# Antibody Fv variants against a KTSC domain-containing protein

The target was the KTSC domain-containing protein from the Sinorhizobium/Ensifer group.

Target sequence: MRILRSSAILDSSAIHEVRYDVPRRTLSVWFLGNRRPYHYLDVPEEVYEELLHADSAGNYFNRHIRHHYGFLH

Starting Fv sequence: VH: QVQLVQSGAEVKKPGASVKVSCKASGYLYGKSAIHWVRQAPGQGLEWMGRIMLYDGFTKYAPRLQDRVTMTRDTSTSTVYMELSSLRSEDTAVYYCARLKPAKRVYWGQGTTVTVSS VL: DVVMTQSPLSLPVTLGQPASISCKSSQSLIDPYGISMLNWFQQRPGQSPRRLIYEASKRASGVPDRFSGSGSGTDFTLKISRVEAEDVGVYYCMQDATSLITFGQGTRLEIK

Structure prediction before any mutation:
Amino acid sequence: MRILRSSAILDSSAIHEVRYDVPRRTLSVWFLGNRRPYHYLDVPEEVYEELLHADSAGNYFNRHIRHHYGFLH
Amino acid sequence: QVQLVQSGAEVKKPGASVKVSCKASGYLYGKSAIHWVRQAPGQGLEWMGRIMLYDGFTKYAPRLQDRVTMTRDTSTSTVYMELSSLRSEDTAVYYCARLKPAKRVYWGQGTTVTVSS
Amino acid sequence: DVVMTQSPLSLPVTLGQPASISCKSSQSLIDPYGISMLNWFQQRPGQSPRRLIYEASKRASGVPDRFSGSGSGTDFTLKISRVEAEDVGVYYCMQDATSLITFGQGTRLEIK
Repeated sequence: MRILRSSAILDSSAIHEVRYDVPRRTLSVWFLGNRRPYHYLDVPEEVYEELLHADSAGNYFNRHIRHHYGFLH
Repeated sequence: QVQLVQSGAEVKKPGASVKVSCKASGYLYGKSAIHWVRQAPGQGLEWMGRIMLYDGFTKYAPRLQDRVTMTRDTSTSTVYMELSSLRSEDTAVYYCARLKPAKRVYWGQGTTVTVSS
Repeated sequence: DVVMTQSPLSLPVTLGQPASISCKSSQSLIDPYGISMLNWFQQRPGQSPRRLIYEASKRASGVPDRFSGSGSGTDFTLKISRVEAEDVGVYYCMQDATSLITFGQGTRLEIK
């Protein structure tokens, strides 16, 4: 069975939790202090996997996600 | 430096299809997208959709999704936009553009498509 | 869809005078860092559009400092401090906060 959704709690001062929806290519990001996530749209699964393995999830997000994909809040 | 060079003007009859090319010269990053935007005579800009260069994933404007197809050829650094079942209201200048990230925006020169009976 | 509404749609201006264009979005464009994902483009007659402003207030490279952007969230303004003849054209706001990019209707700036 393919994993259609994945989630992780992150040890990051800026990002608390992420979830990824494979069919929708949607990366949900819970920022510290925000109850509602930001849903980043059309994010490749490879980018989600790179975020999870990054030395700094906050730094990776700022460099590779923040300015490259649209979002819903 | 990136340039986006588009194919030449087209004249089509209603019901036909048109395929416009957009060749990227210079350097493109693999996670970039190429957007298509059209402009009917005397009218504003209408976003049609985009194709991701990395994996070919597409997103289309809902009004057009039944008629538009975007493809890429990575070996020639070229993207294509095909619009089917043409109507007179599809007469427009069609632009390809790199619109994200916002610091690095490039527009093609535009391709005039005229649909007349 | 995020609807972008510009006003005015036609803007006759005396040369050397200021001009101001409003753009309103149907929903907030603010990202997690408080930055509004709002752009302004200029289209001179017969030319492709040219980006003037990104992130609501940041001037693109090569854009004269007489152009400035302001606003946040849903209400945005483009200002030209002193209109020059070369500024004739149509101005568009554009949101890139969502995956469905949308443009305002355009504001036609003319010298009267």

Every structure and every verdict on binding here was computed, not measured.

## CDR-H1 and CDR-L3

Step 1 combined K to F at heavy-chain position 31 with T to R at light-chain position 98 (numbering each chain sequentially), and predicted affinity was much higher. The lysine had formed a salt bridge with target E50 and touched V47, whereas the phenylalanine lay across target P44, E46 and V47. The arginine kept threonine's contact with target L72 and added a hydrogen bond to the F71 backbone. Heavy-chain Y29 also gained contacts with target H64 and H68. Broader packing may have helped, but neither replacement was isolated. This variant became the current lead.

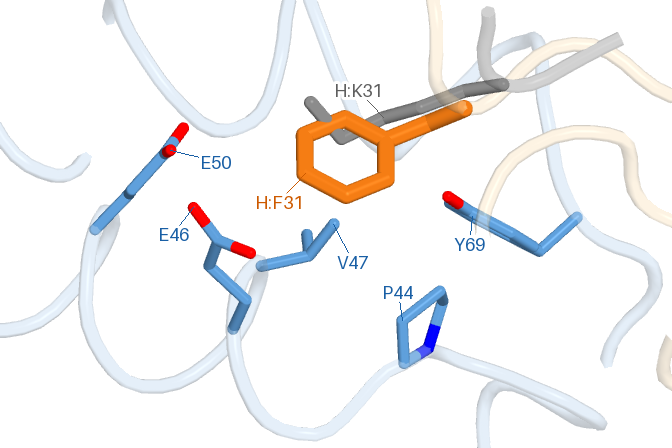
K to F at heavy-chain position 31, with the old side chain gray, the new one orange, and target P44, E46, V47, E50 and Y69 blue. Here and below, any dashes link polar atoms that lie close in one sampled model; the text counts only contacts that most of the models share.

Step 2, Y to S at heavy-chain position 29, left predicted affinity about the same. The tyrosine had hydrogen-bonded to target H64 and rested against H64 and H68, while serine made no lasting contact. Those interactions apparently contributed little. The current lead kept its tyrosine.

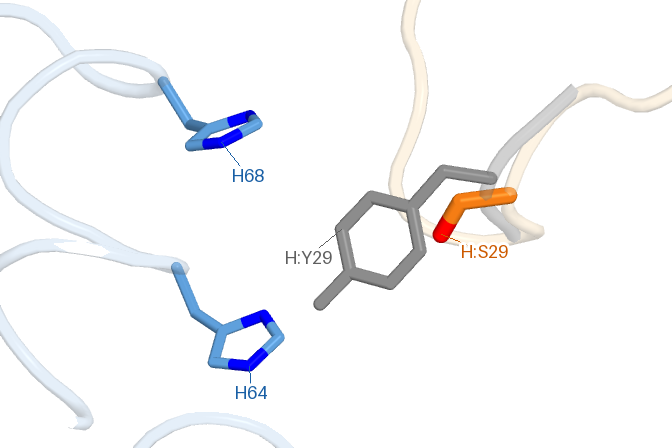
Y to S at heavy-chain position 29, beside target H64 and H68.

## The light-chain loops around target R66 and F71

Step 3 was I to D at light-chain position 35, which gave higher predicted affinity. In CDR-L1, isoleucine had only grazed target R66, but aspartate formed a salt bridge with it. A carboxylate probably suited this positively charged neighbor better than a hydrocarbon did. The replacement was carried forward.

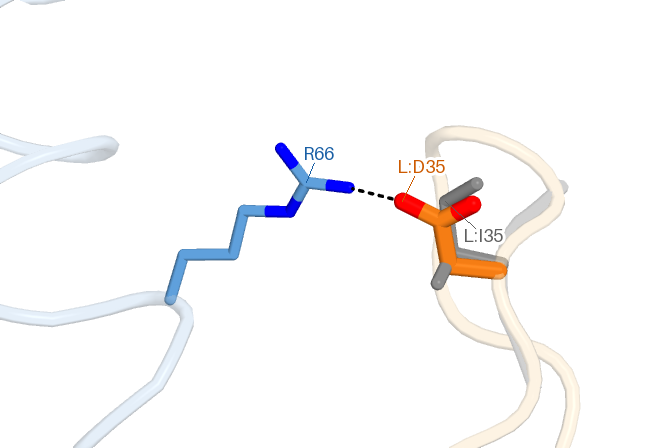
I to D at light-chain position 35, beside target R66.

With P to W at light-chain position 32, step 4 had lower predicted affinity than the current lead. Proline had nestled against target F31, Y38 and Y40. Tryptophan exchanged Y40 for F61, and the adjacent light-chain Y33 lost its packing against target F31 and F61, suggesting that the large ring crowded its neighbor. A new hydrogen bond from light-chain S99 to target D42 evidently did not compensate, and proline stayed.

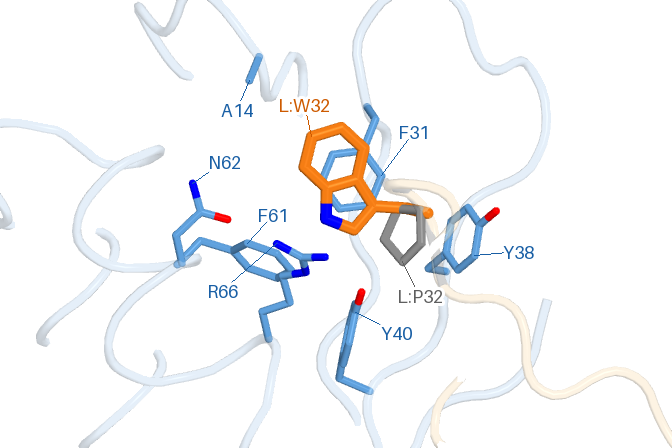
P to W at light-chain position 32, with target F31, Y38, Y40 and F61.

Step 5 made the replacement R to S at light-chain position 98, and predicted affinity was essentially unchanged. Serine merely brushed target G70, giving up arginine's hydrogen bond to the F71 backbone and its contact with L72. Both therefore seemed dispensable, although the current lead retained arginine.

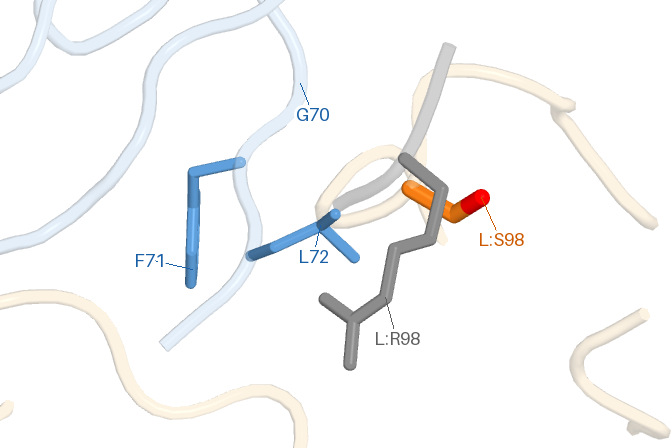
R to S at light-chain position 98, near target G70, F71 and L72.

## CDR-L1 with CDR-H3, CDR-L3 and CDR-H2

Step 6 paired P to Y at heavy-chain position 101 with P to R at light-chain position 32. Predicted affinity was much lower. The heavy-chain proline had lain against target H67 and H68, and the light-chain proline against the aromatic cluster of target F31, Y38 and Y40. The variant could not be placed reliably on the target, so its contacts were unknown. A long, charged side chain may have fitted that cluster poorly, but either replacement could have been responsible, and neither was kept.

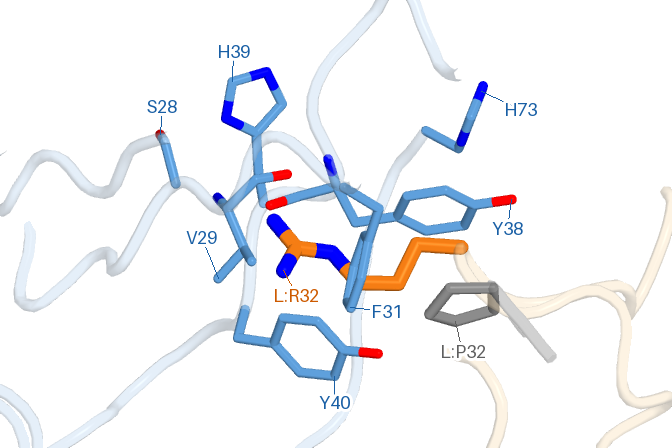
P to R at light-chain position 32, overlaid on the earlier design's pose near target F31, Y38 and Y40.

In step 7, Y to S at light-chain position 33 and D to N at light-chain position 96 together gave far lower predicted affinity. The tyrosine had covered target F31, F61 and R66, whereas serine scarcely reached R66. Light-chain position 96 only skimmed target G70 before and after, and light-chain S99 gained a hydrogen bond to target D42. Lost ring packing was the most visible explanation, though an effect of the asparagine could not be excluded. The current lead stood.

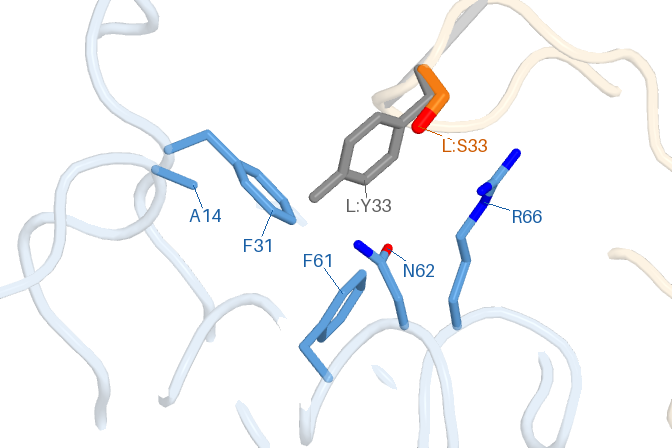
Y to S at light-chain position 33, with target F31, F61, N62 and R66.

Step 8 introduced F to D at heavy-chain position 57 and D to L at light-chain position 35, and predicted affinity fell sharply. In the current lead, the CDR-H2 phenylalanine leaned on target R25 and D42, and the aspartate paired with target R66. No dependable model of the new complex emerged. Placing a negative charge near target D42 and removing one near R66 could each have been costly. Both replacements were dropped.

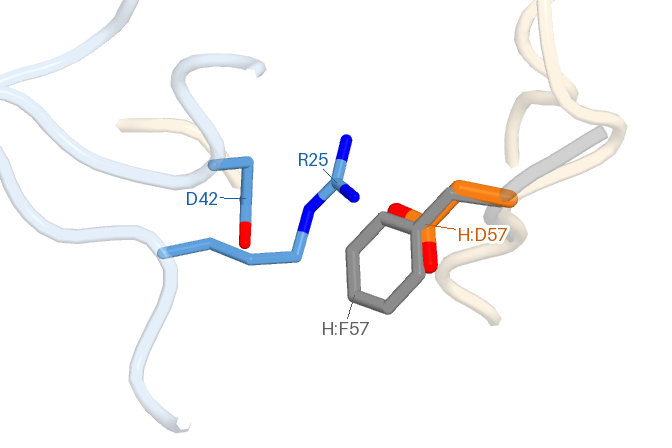
F to D at heavy-chain position 57, overlaid on the earlier design's pose beside target R25 and D42.

Step 9, P to N at light-chain position 32, made predicted affinity much lower. The variant's position on the target was uncertain, leaving no new contacts to compare. Proline's compact, nonpolar ring probably suited target F31, Y38 and Y40 better than a polar amide, and it may also have stiffened the loop. That reading fitted the milder loss with tryptophan, which still offered a hydrophobic surface. Proline was retained.

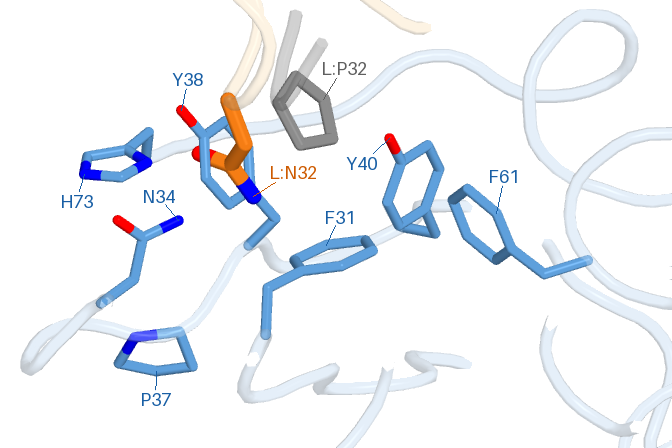
P to N at light-chain position 32, overlaid on the earlier design's pose with target F31, Y38, Y40 and F61.

## CDR-L3 and the target's C-terminal segment

For step 10, R to Y at light-chain position 98, predicted affinity was far lower. Tyrosine still touched target L72 but lacked the hydrogen bond to the F71 backbone, and light-chain M37 shifted from target F71 to H67. Serine had lost the same bond without penalty, so that loss did not explain the result. The rigid, bulky ring may have been hard to accommodate. Arginine stayed.

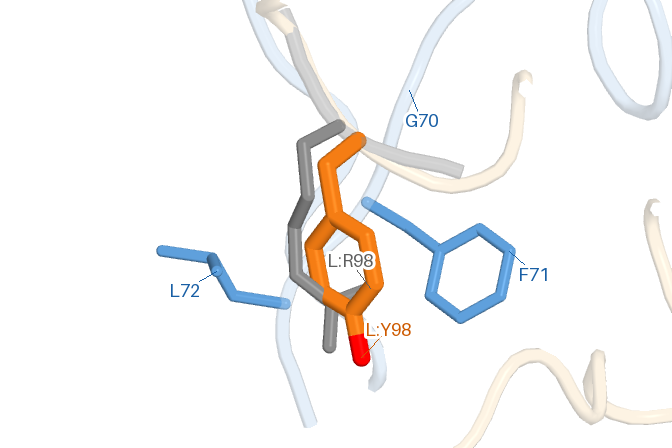
R to Y at light-chain position 98, near target G70, F71 and L72.

Step 11 joined A to L at light-chain position 97 with R to Y at light-chain position 98, and predicted affinity was again much lower than the current lead's. The alanine had sat against target F71, sharing a backbone-to-backbone hydrogen bond, and the arginine had bonded to the same residue. No trustworthy arrangement was obtained for the variant. Because the tyrosine alone had been so damaging, leucine's share could not be judged. Neither was adopted.

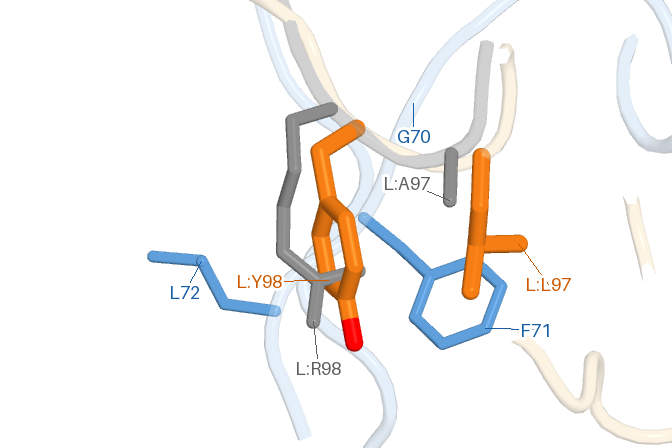
A to L at light-chain position 97 and R to Y at position 98, with target G70, F71 and L72.

## CDR-H3 at target H67 and H68

Step 12 brought K to R at heavy-chain position 100 and P to D at heavy-chain position 101. Predicted affinity was higher. Both positions stayed against target H68, and the arginine added a backbone hydrogen bond to it. The aspartate lacked proline's contact with target H67, but heavy-chain A102 and light-chain M37 and E55 now packed there. Meanwhile, heavy-chain R50 lost its packing against target D42, as did light-chain R98 against target L72. The loops may have settled more favorably around the two histidines. Both replacements entered the current lead, their separate effects unresolved.

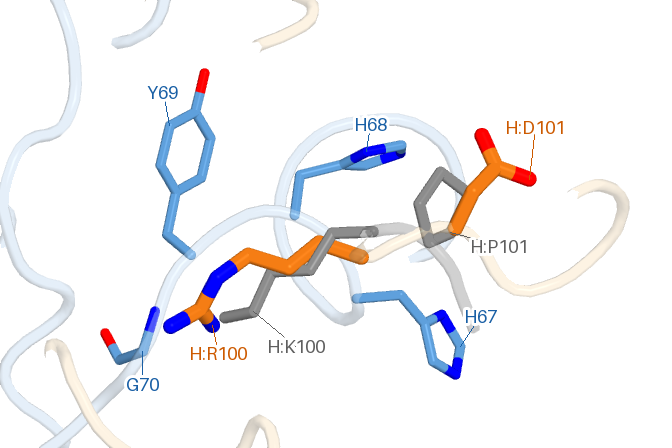
K to R at heavy-chain position 100 and P to D at position 101, with target H67, H68, Y69 and G70.

## CDR-L1 with CDR-H1 and CDR-L3

After Y to F at light-chain position 33 and D to E at light-chain position 35 in step 13, predicted affinity held roughly steady. Phenylalanine kept tyrosine's contacts with target F61 and R66 and added F31 and N62. Glutamate lost aspartate's salt bridge and hardly touched target R66. Extra packing may have offset that loss, or both effects may have been small. The current lead was unaltered.

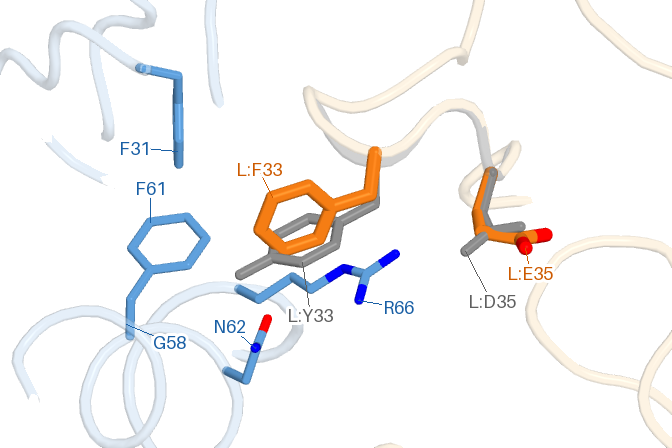
Y to F at light-chain position 33 and D to E at position 35, with target F31, F61, N62 and R66.

Step 14 coupled F to V at heavy-chain position 31 with D to Y at light-chain position 31, giving much lower predicted affinity. The phenylalanine had spanned target P44, E46, V47 and E50, while the aspartate had salt-bridged target R66 and touched F71. The modelled complex was too uncertain to show new contacts. Reduced packing surface and a missing charge were both plausible causes, and the pair was discarded.

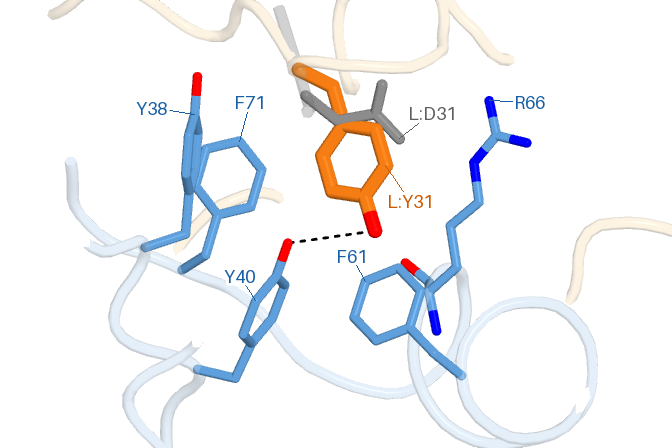
D to Y at light-chain position 31, among target Y38, Y40, F61, R66 and F71.

Step 15 combined Y to T at light-chain position 33 with A to L at light-chain position 97, and predicted affinity was far lower. The tyrosine had rested on target F61 and R66, and the alanine on target F71. The variant had no reliable placement. Threonine may have been too short, or leucine too large for the close backbone pairing. Neither was carried forward.

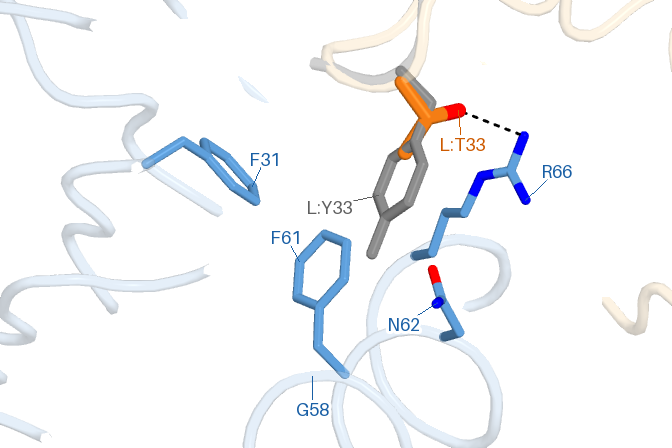
Y to T at light-chain position 33, near target F31, F61, N62 and R66.

## The whole interface

The best design was the one from step 12, with much higher predicted affinity than the start. It carried heavy-chain F31, R100 and D101 and light-chain D35 and R98.

Final Fv sequence: VH: QVQLVQSGAEVKKPGASVKVSCKASGYLYGFSAIHWVRQAPGQGLEWMGRIMLYDGFTKYAPRLQDRVTMTRDTSTSTVYMELSSLRSEDTAVYYCARLRDAKRVYWGQGTTVTVSS VL: DVVMTQSPLSLPVTLGQPASISCKSSQSLIDPYGDSMLNWFQQRPGQSPRRLIYEASKRASGVPDRFSGSGSGTDFTLKISRVEAEDVGVYYCMQDARSLITFGQGTRLEIK

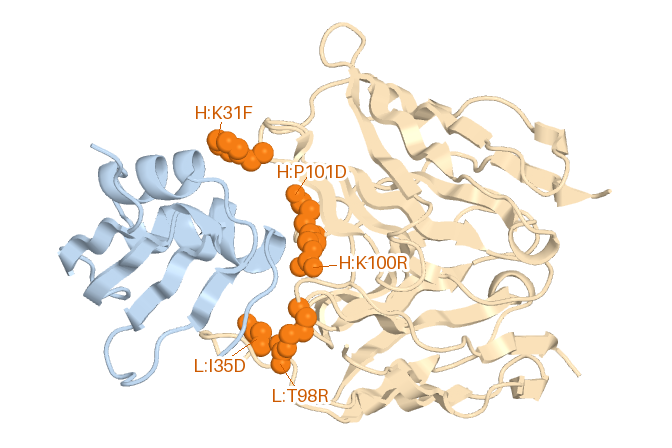
The final complex, with the target pale blue, the binder pale orange, and side chains that differ from the start as orange spheres.

On the heavy chain, the predictions favored designs with an aromatic F31 over the target's P44 to E50 patch, and the R100 and D101 pair at target H68. Heavy-chain R50 and K59 formed salt bridges with target D42, as did heavy-chain D55 with target R25, though these were never varied. Heavy-chain position 29 tolerated serine.

On the light chain, they favored a compact P32 against the target's aromatic cluster, an aromatic ring at position 33, acidic D31 and D35 around target R66, and a small A97 beside target F71. Of these, only positions 32 and 35 were tested alone. Paired replacements argued tentatively against shrinking light-chain Y33 or making heavy-chain position 57 acidic. The choices most clearly disfavored by the predictions were asparagine or tryptophan at light-chain position 32 and tyrosine at light-chain position 98.